Q: One arginine stands out on this target, a positive charge on a helix among mostly uncharged neighbours. The target is an LGFP repeat-containing protein from Microbacterium, perhaps only one domain of it, and the binder is a nanobody. Both are numbered sequentially along the chains shown. Target sequence: QYPTGPVVCGKLQDGCYQNFQGGAISWTESTGAWETHGVIRTYWRAQDFERGEMGYPTGAVKQMSDAAEQSFQGGTARWDAQTDSVSLIR
Starting nanobody: QVQLQESGGGLVQAGGSLRLSCAASGNIASLIEIGWYRQAPGKEREFVAAIFRGGSTYYADSVKGRFTISRDNAKNTVYLQMNSLKPEDTAVYYCASDFERYWGQGTQVTVSS

Modelled complex:
């Protein structure tokens, strides 16, 4: 993937991000760098990214046969294939 | 490939309503996600609302309770019903699909006091 924008820093918790063709990488010193994309990233954006209750991503997407999950500081985002929806699990 | 075209923008007084349309030239039912974004002069583009193929909807906090996104596959169109409009809603509104892969050209919404 190629970047589609510059590195942007100065976010909450001294965080940074950079957009790419398929998603974005976001990081802080404490969380490390993690990529977000697709439906989970749309959900995170709707929750106001790092400014909302989710905070920053803290892990990679875990793919399952009927779901996908990704951990964030404020909980785990889970996409459910049957409902085609994303929710936050605390 | 899908082409998207917004319409329905215009000038409206605060407290008023507008309904934006996003017409697709391709098969809208095949799109995973369709959303609305807006950009005011001198500001970054911001997310407004999204609807998934399965019907789930998501909204930015600033528009919850005032805006409603909906989808009509038979008309190949996504709508944004905007109620209780405020001057802060003034922006060019864009529809985009499949995680910003396809973009429309934008439609201007101006809310006057």
């Amino acid at each position: 993937q190629y970047p589609t924008g510059p590195v942007v820093c100065g976010k909450l918790q001294d965080g940074c991000y950079q957009n790419f063709q398929g998603g974005a990488i976001s990081w802080t010193e404490s969380t490390g760098a993690w990529e977000t994309h697709g439906v989970i990233r749309t959900y995170w954006r709707a929750q106001d990214f790092e400014r909302g209750e989710m905070g920053y991503p803290t892990g990679a997407v875990k793919q399952m046969s009927d779901a996908a999950e990704q951990s964030f500081q404020g909980g785990t985002a889970r996409w459910d294939a049957q409902t085609d929806s994303v929710s936050l699990i605390r | 490939q899908v082409q998207l075209q917004e319409s329905g923008g215009g000038l409206v007084q605060a407290g008023g309503s507008l309904r934006l349309s996003c017409a697709a030239s391709g098969n809208i039912a095949s799109l995973i996600e369709i959303g609305w974004y807006r950009q005011a002069p001198g500001k970054e583009r911001e997310f407004v609302a999204a609807i998934f193929r399965g019907g789930s909807t998501y909204y930015a906090d600033s528009v919850k309770g005032r805006f409603t996104i909906s989808r009509d596959n038979a008309k190949n169109t996504v709508y944004l019903q905007m109620n209780s409009l405020k001057p802060e809603d003034t922006a060019v509104y864009y529809c985009a699909s499949d995680f910003e892969r396809y973009w429309g050209q934008g439609t201007q919404v101006t809310v006057s006091s």
What does that arginine do, and what surrounds it?

A: It is the target's Arg45. The binder's Glu100 forms a salt bridge with it, Tyr37 hydrogen-bonds to it, and Phe47 packs against it and the target's Ala46. Nearby lie the target's Val39, Thr42 and Tyr43, then a strand with Asp84, Ser85 and Val86. The structures and the outcomes are all computed, not measured, so every effect on binding described here is a prediction.

Q: Take Phe52Tyr first. Phe52, in CDR2, packs on the target's Val39, Thr42 and Asp84. What does a tyrosine do there?

A: The modelled interface deteriorates sharply, and the starting design remains the incumbent. The variant has no reliable placement, so its contacts cannot be read. Tyrosine keeps the ring but adds a polar hydroxyl, which may suit this partly nonpolar patch poorly.

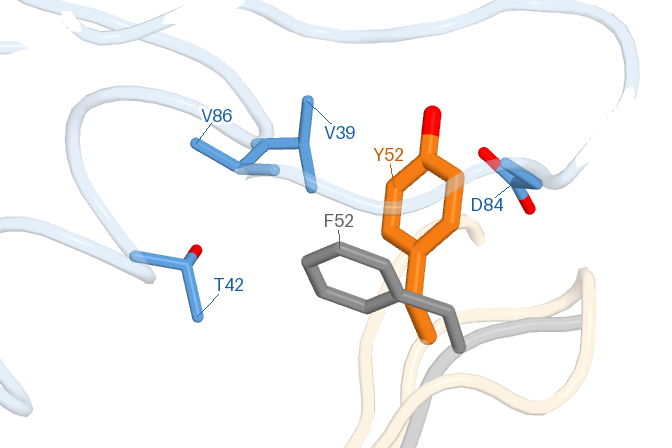
Phe52Tyr near the target's Val39, Thr42, Asp84 and Val86, with the old side chain in gray, the new one in orange and the target in blue. These views use one predicted model apiece and draw its polar contacts as dashes; a bond that most other predictions lack is treated as absent in the text.

Q: And Phe52Gly, which removes the side chain from the same spot?

A: Again the modelled interface deteriorates badly, with no dependable pose, and the incumbent stays. Glycine has no side chain to pack on Val39 or Thr42, a likely reason for the loss.

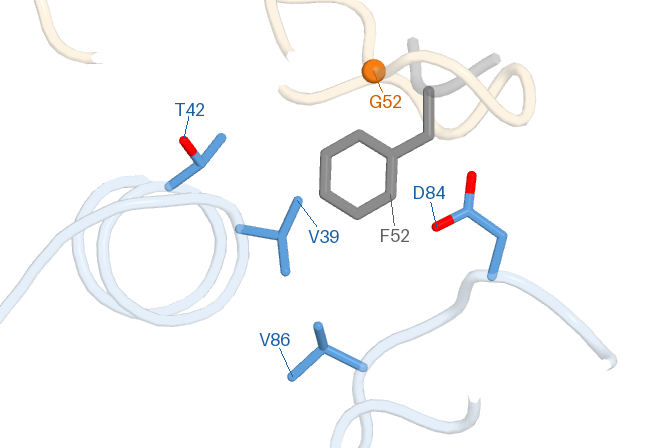
Phe52Gly beside the target's Val39, Thr42, Asp84 and Val86.

Q: Next, three substitutions together: Glu33His, Phe99His and Glu100Trp. Glu33, in CDR1, only grazes Thr42; Phe99, in CDR3, packs on the target's Gly38 and Val39; Glu100 holds the salt bridge with Arg45.

A: The modelled interface deteriorates severely and the incumbent is kept. No trustworthy contacts emerge. Tryptophan has no negative charge to offer Arg45, which may contribute, but the three changes cannot be separated.

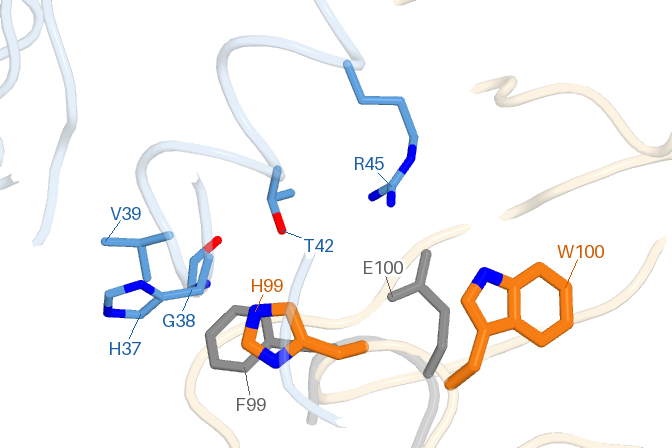
Phe99His and Glu100Trp near the target's His37, Gly38, Val39, Thr42 and Arg45.

Q: Another trio: Ala29Val, Gly54Lys and Tyr58Phe. Ala29 has no steady contact with the target. Gly54 hydrogen-bonds through its backbone to Asp84, while Tyr58 packs on Tyr43 and its side chain hydrogen-bonds to the backbone of Val86.

A: This variant also deteriorates heavily in the model, so the incumbent is unchanged. Its placement is too uncertain to show what became of those contacts. Phenylalanine lacks the hydroxyl that reached Val86, but nothing here isolates that loss from the other two changes.

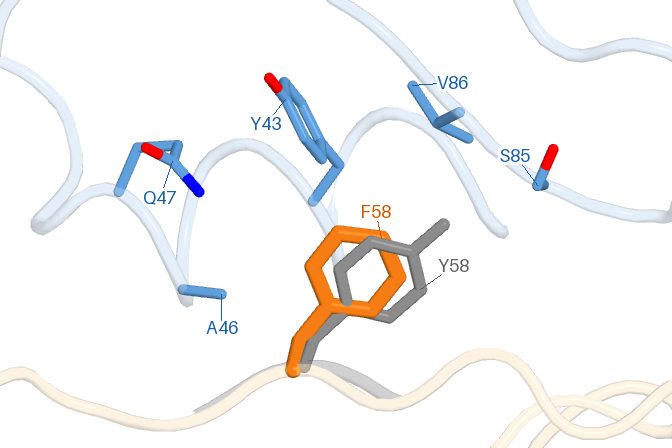
Tyr58Phe near the target's Tyr43, Ala46, Gln47, Ser85 and Val86.

Q: What about Phe99Asn alone? Phe99 is the residue packing on Gly38 and Val39.

A: The modelled interface deteriorates drastically, and the incumbent holds. The pose is not reliable enough to list contacts. A small polar amide in place of an aromatic ring probably gives up the nonpolar packing on Val39.

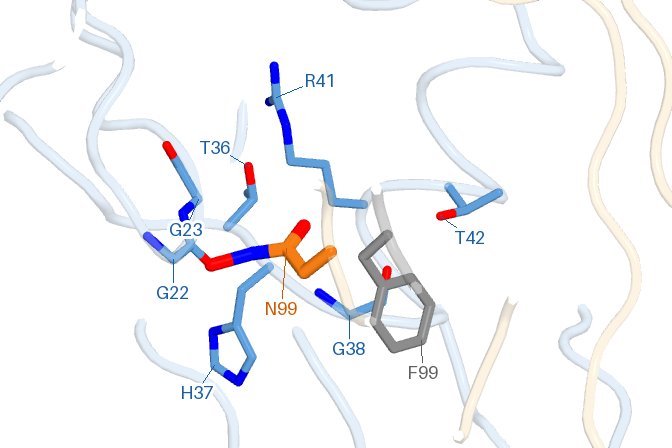
Phe99Asn near the target's Gly22, Gly23, Thr36, His37, Gly38, Arg41 and Thr42.

Q: Ala50Thr is subtler. Ala50, at the start of CDR2, makes only slight contact with Thr42.

A: Subtle on paper, yet the modelled interface deteriorates greatly and the incumbent stays. No settled pose results. Threonine is larger and more polar than alanine, and there may be little room for either change.

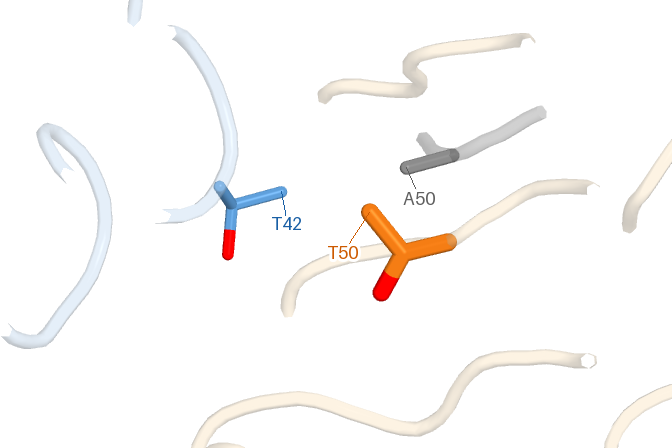
Ala50Thr near the target's Thr42.

Q: Now Phe52Leu, Ser56Gln and Glu100Gln together. Phe52 packs on Val39, Thr42 and Asp84; Ser56 hydrogen-bonds to the backbone of Asp84 and packs on Ser85; Glu100 has its salt bridge with Arg45.

A: Here the modelled interface improves, and this variant becomes the incumbent. Leu52 packs on Val39 and Asp84, Gln56 keeps its packing on Ser85, and Gln100 replaces the salt bridge with a hydrogen bond to Arg45. Glu33 now hydrogen-bonds to Thr42 and packs on it, while Tyr37 loses its hydrogen bond to Arg45. The gain at Glu33 may help offset what is lost, but no single substitution can claim the credit.

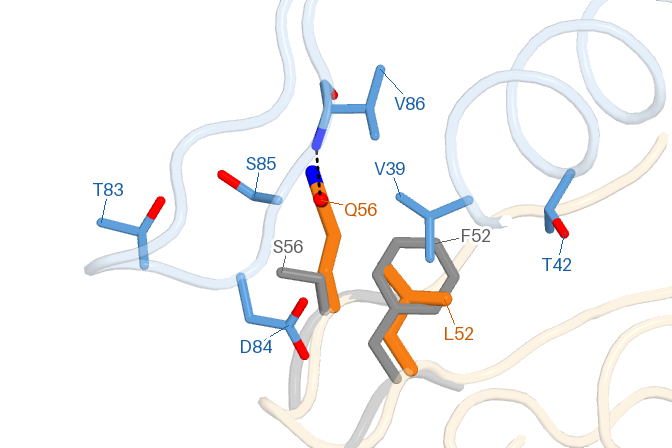
Phe52Leu and Ser56Gln near the target's Val39, Thr42, Thr83, Asp84, Ser85 and Val86.

Q: On that new incumbent, Gly54Leu. Gly54 still offers only its backbone hydrogen bond to Asp84.

A: The modelled interface improves again, and Leu54 is carried forward. The backbone hydrogen bond survives, the new side chain packs on Asp84, and the backbone of neighbouring Arg53 gains a hydrogen bond to the same aspartate. The likely benefit is added contact surface without loss of the existing bond.

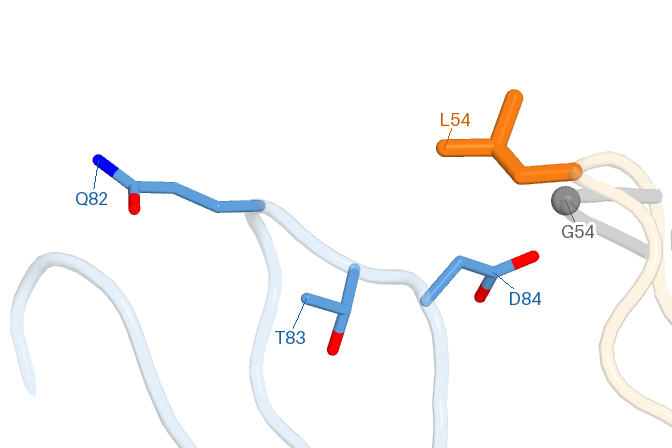
Gly54Leu near the target's Gln82, Thr83 and Asp84.

Q: Glu33Leu next. In the incumbent, Glu33 hydrogen-bonds to Thr42 and packs on it.

A: The modelled interface deteriorates steeply, so Glu33 stays. The model finds no firm pose. Leucine cannot make a side-chain hydrogen bond to Thr42, which may explain much of the loss.

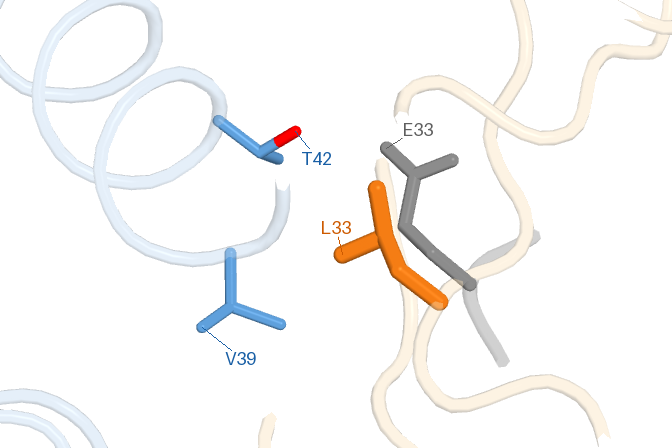
Glu33Leu near the target's Val39 and Thr42.

Q: Then Ile32Ala, Arg53Pro and Gln100Trp at once. Ile32 lightly touches Val39, Arg53 has its backbone hydrogen bond to Asp84, and Gln100 hydrogen-bonds to Arg45.

A: A severe deterioration in the modelled interface, and the incumbent is retained. No contacts can be assigned with confidence. Proline stiffens the backbone where Arg53 was bonding, a plausible problem, but one entangled with the other two substitutions.

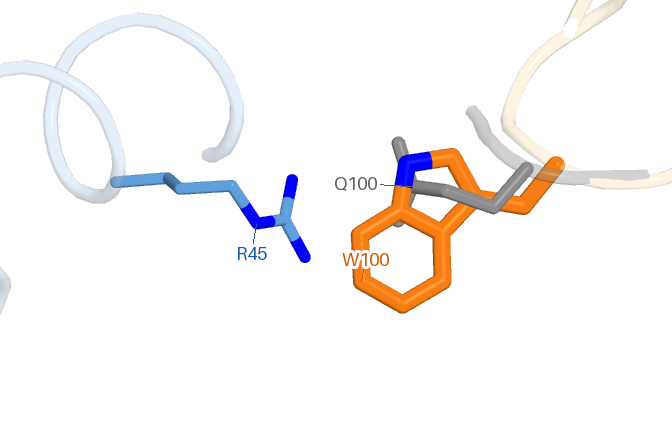
Gln100Trp near the target's Arg45, with the variant laid onto the earlier design's pose.

Q: Gln100Ser tests that position alone. How does it compare with the glutamine bonded to Arg45?

A: The modelled interface deteriorates, plainly but less drastically than in the other variants that lost ground so far. The incumbent keeps Gln100. Ser100 has no steady contact with the target, probably because its side chain is too short to reach Arg45.

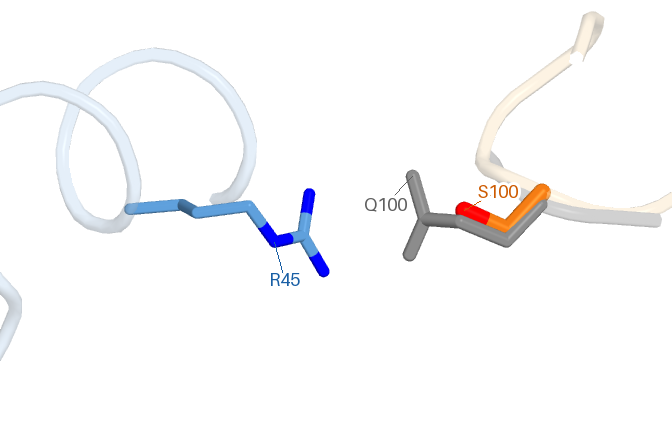
Gln100Ser near the target's Arg45.

Q: Back to Ala50, still just brushing Thr42. What of Ala50Asp?

A: The modelled interface deteriorates profoundly, and Ala50 remains in the incumbent. Once more no secure pose appears. Aspartate brings both size and charge, and together with the threonine result this suggests that the position tolerates little beyond a small, nonpolar side chain.

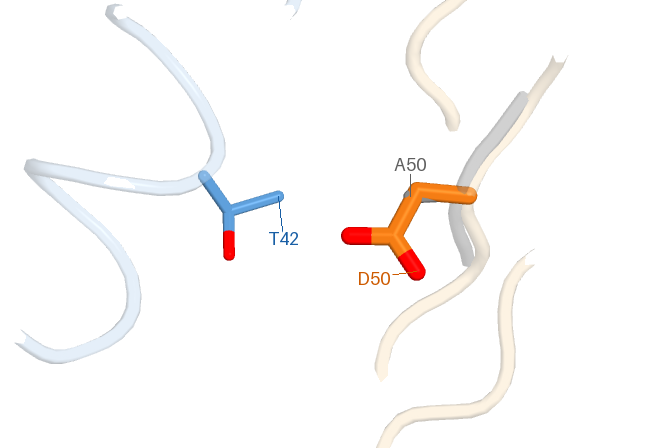
Ala50Asp near the target's Thr42, with the variant laid onto the earlier design's pose.

Q: Phe99Asn returns, now on the improved incumbent, where Phe99 still packs on Gly38 and Val39. Does the new background change anything?

A: It changes what can be seen, not the verdict: the modelled interface deteriorates sharply and the incumbent stands. Asn99 hydrogen-bonds to the backbone of the target's Gly22 but no longer packs on Gly38 or Val39. Tyr37 gains packing on Arg45, while Glu33 loses its hydrogen bond to Thr42. The new contacts apparently do not make up for the lost aromatic packing.

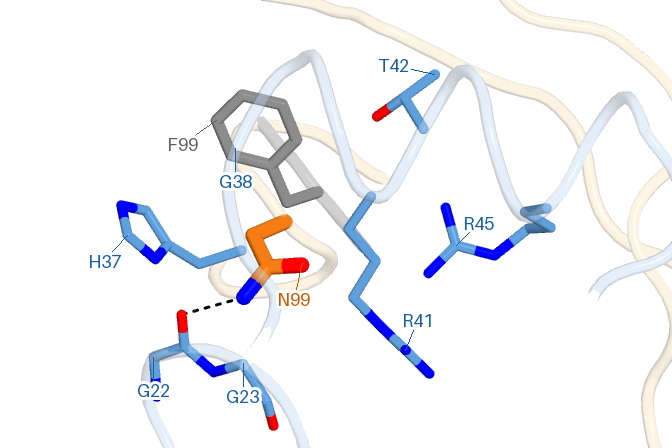
Phe99Asn near the target's Gly22, Gly23, His37, Gly38, Arg41, Thr42 and Arg45.

Q: Leu52Met swaps one nonpolar side chain for another. Leu52 packs on Val39 and Asp84.

A: The modelled interface nevertheless deteriorates markedly, and Leu52 stays. Met52 packs on Val39, Asp84 and also Thr42; Gln56 adds packing on Asp84, and Tyr58 on Val39 and Thr42. Against that, Glu33 loses both its contacts with Thr42, and Arg53 its backbone hydrogen bond to Asp84. Those losses may matter more than the added packing, though the contacts alone do not settle it.

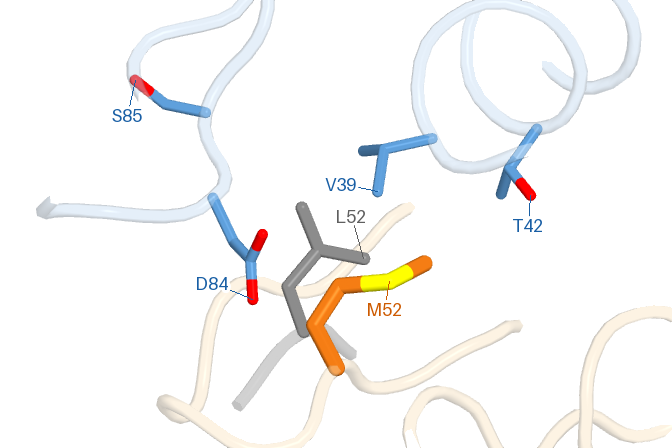
Leu52Met near the target's Val39, Thr42, Asp84 and Ser85.

Q: Now Tyr58Phe on its own. In the incumbent, Tyr58 packs on Tyr43 and Ala46, and its side chain hydrogen-bonds to the backbone of Val86.

A: The modelled interface improves, and Phe58 joins the incumbent. It packs on Thr42, Tyr43 and Ala46. Its own bond to Val86 is gone, but the side chain of Gln56 now hydrogen-bonds to that backbone. The ring is kept and the polar contact passes to a neighbour, which may be why the hydroxyl can be spared here.

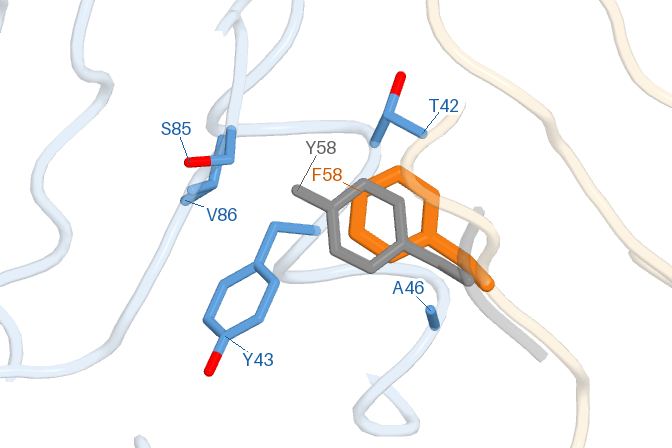
Tyr58Phe near the target's Thr42, Tyr43, Ala46, Ser85 and Val86.

Q: Leu54Val is a small trim. Leu54 packs on Asp84 and hydrogen-bonds to it through the backbone.

A: The modelled interface deteriorates sharply, so Leu54 is retained. Val54 keeps both kinds of contact with Asp84, so the listed contacts do not explain the drop.

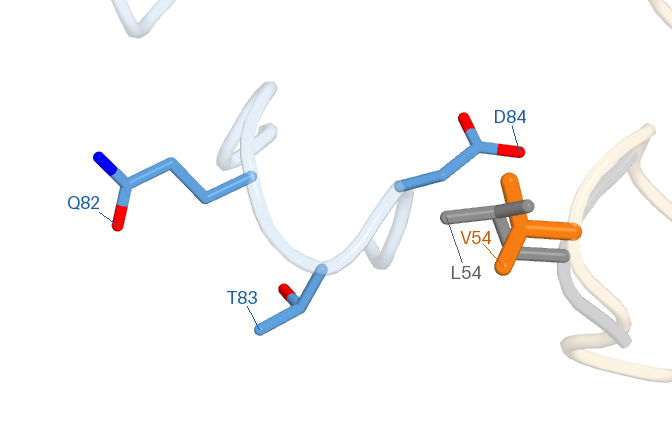
Leu54Val near the target's Gln82, Thr83 and Asp84.

Q: And Phe58Leu, Tyr59Ala and Phe99His together? Phe58 packs on Thr42, Tyr43 and Ala46; Tyr59 lightly touches Ala46; Phe99 packs on Gly38 and Val39.

A: The modelled interface deteriorates, though not as severely as with Leu54Val, and the incumbent is unchanged. Leu58 loses Ala46, His99 loses Val39, and Ala59 still only skims Ala46. Arg53 gains a salt bridge with Asp84, but Leu52 loses its packing there and Leu54 its backbone hydrogen bond. Reduced nonpolar packing is a reasonable suspect, with the blame shared among three substitutions.

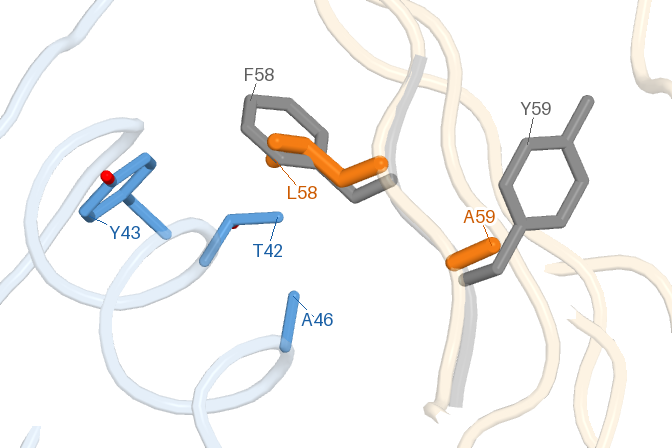
Phe58Leu and Tyr59Ala near the target's Thr42, Tyr43 and Ala46.

Q: Which design is best overall, then?

A: The incumbent carrying Phe52Leu, Gly54Leu, Ser56Gln, Tyr58Phe and Glu100Gln. Its modelled interface is much improved over the start, and its predicted pose is confident. Final sequence: QVQLQESGGGLVQAGGSLRLSCAASGNIASLIEIGWYRQAPGKEREFVAAILRLGQTFYADSVKGRFTISRDNAKNTVYLQMNSLKPEDTAVYYCASDFQRYWGQGTQVTVSS

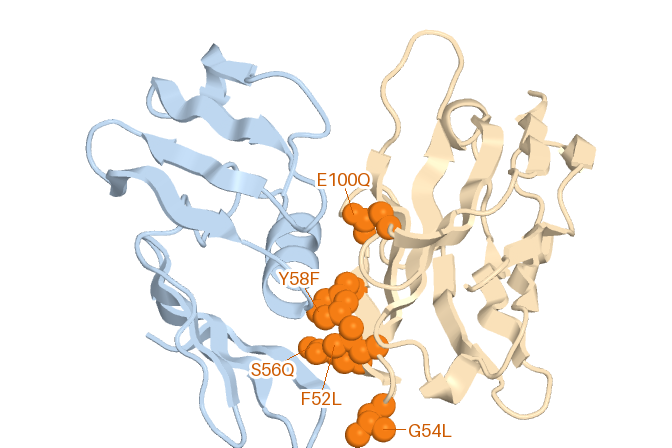
The whole final complex, with the target in pale blue, the binder in pale orange and the side chains that differ from the start as orange spheres.

Q: So what does this target want from a binder?

A: The predictions favor an aromatic Phe99 against Gly38 and Val39: asparagine does badly there on two backgrounds, and histidine appears only in losing combinations. At position 100 they favor a side chain that can reach Arg45 with a polar group. Glutamine does so and serine falls short, but glutamine's advantage over the original glutamate was never isolated.

Glu33 is best kept for Thr42, since leucine loses heavily. Ala50 is best left small, since threonine and aspartate both do. At 52, leucine is favored, though it arrived with two other changes; tyrosine and glycine fare poorly against the original phenylalanine, and methionine against leucine, so being nonpolar is not enough.

Facing Asp84, Leu54 is favored over glycine and valine, for reasons the contacts only partly show. Gln56, also untested alone, reaches Ser85 and the backbone of Val86. Beside it, Phe58 suits Thr42, Tyr43 and Ala46; it improves on tyrosine once Gln56 is present, whereas its earlier appearance was in a losing trio. Phe47, never varied, packs on Arg45 and Ala46 in both the starting and final models.

The main things to avoid are polar replacements for Phe99, extra bulk or charge at Ala50, and a side chain too short to reach Arg45 at position 100.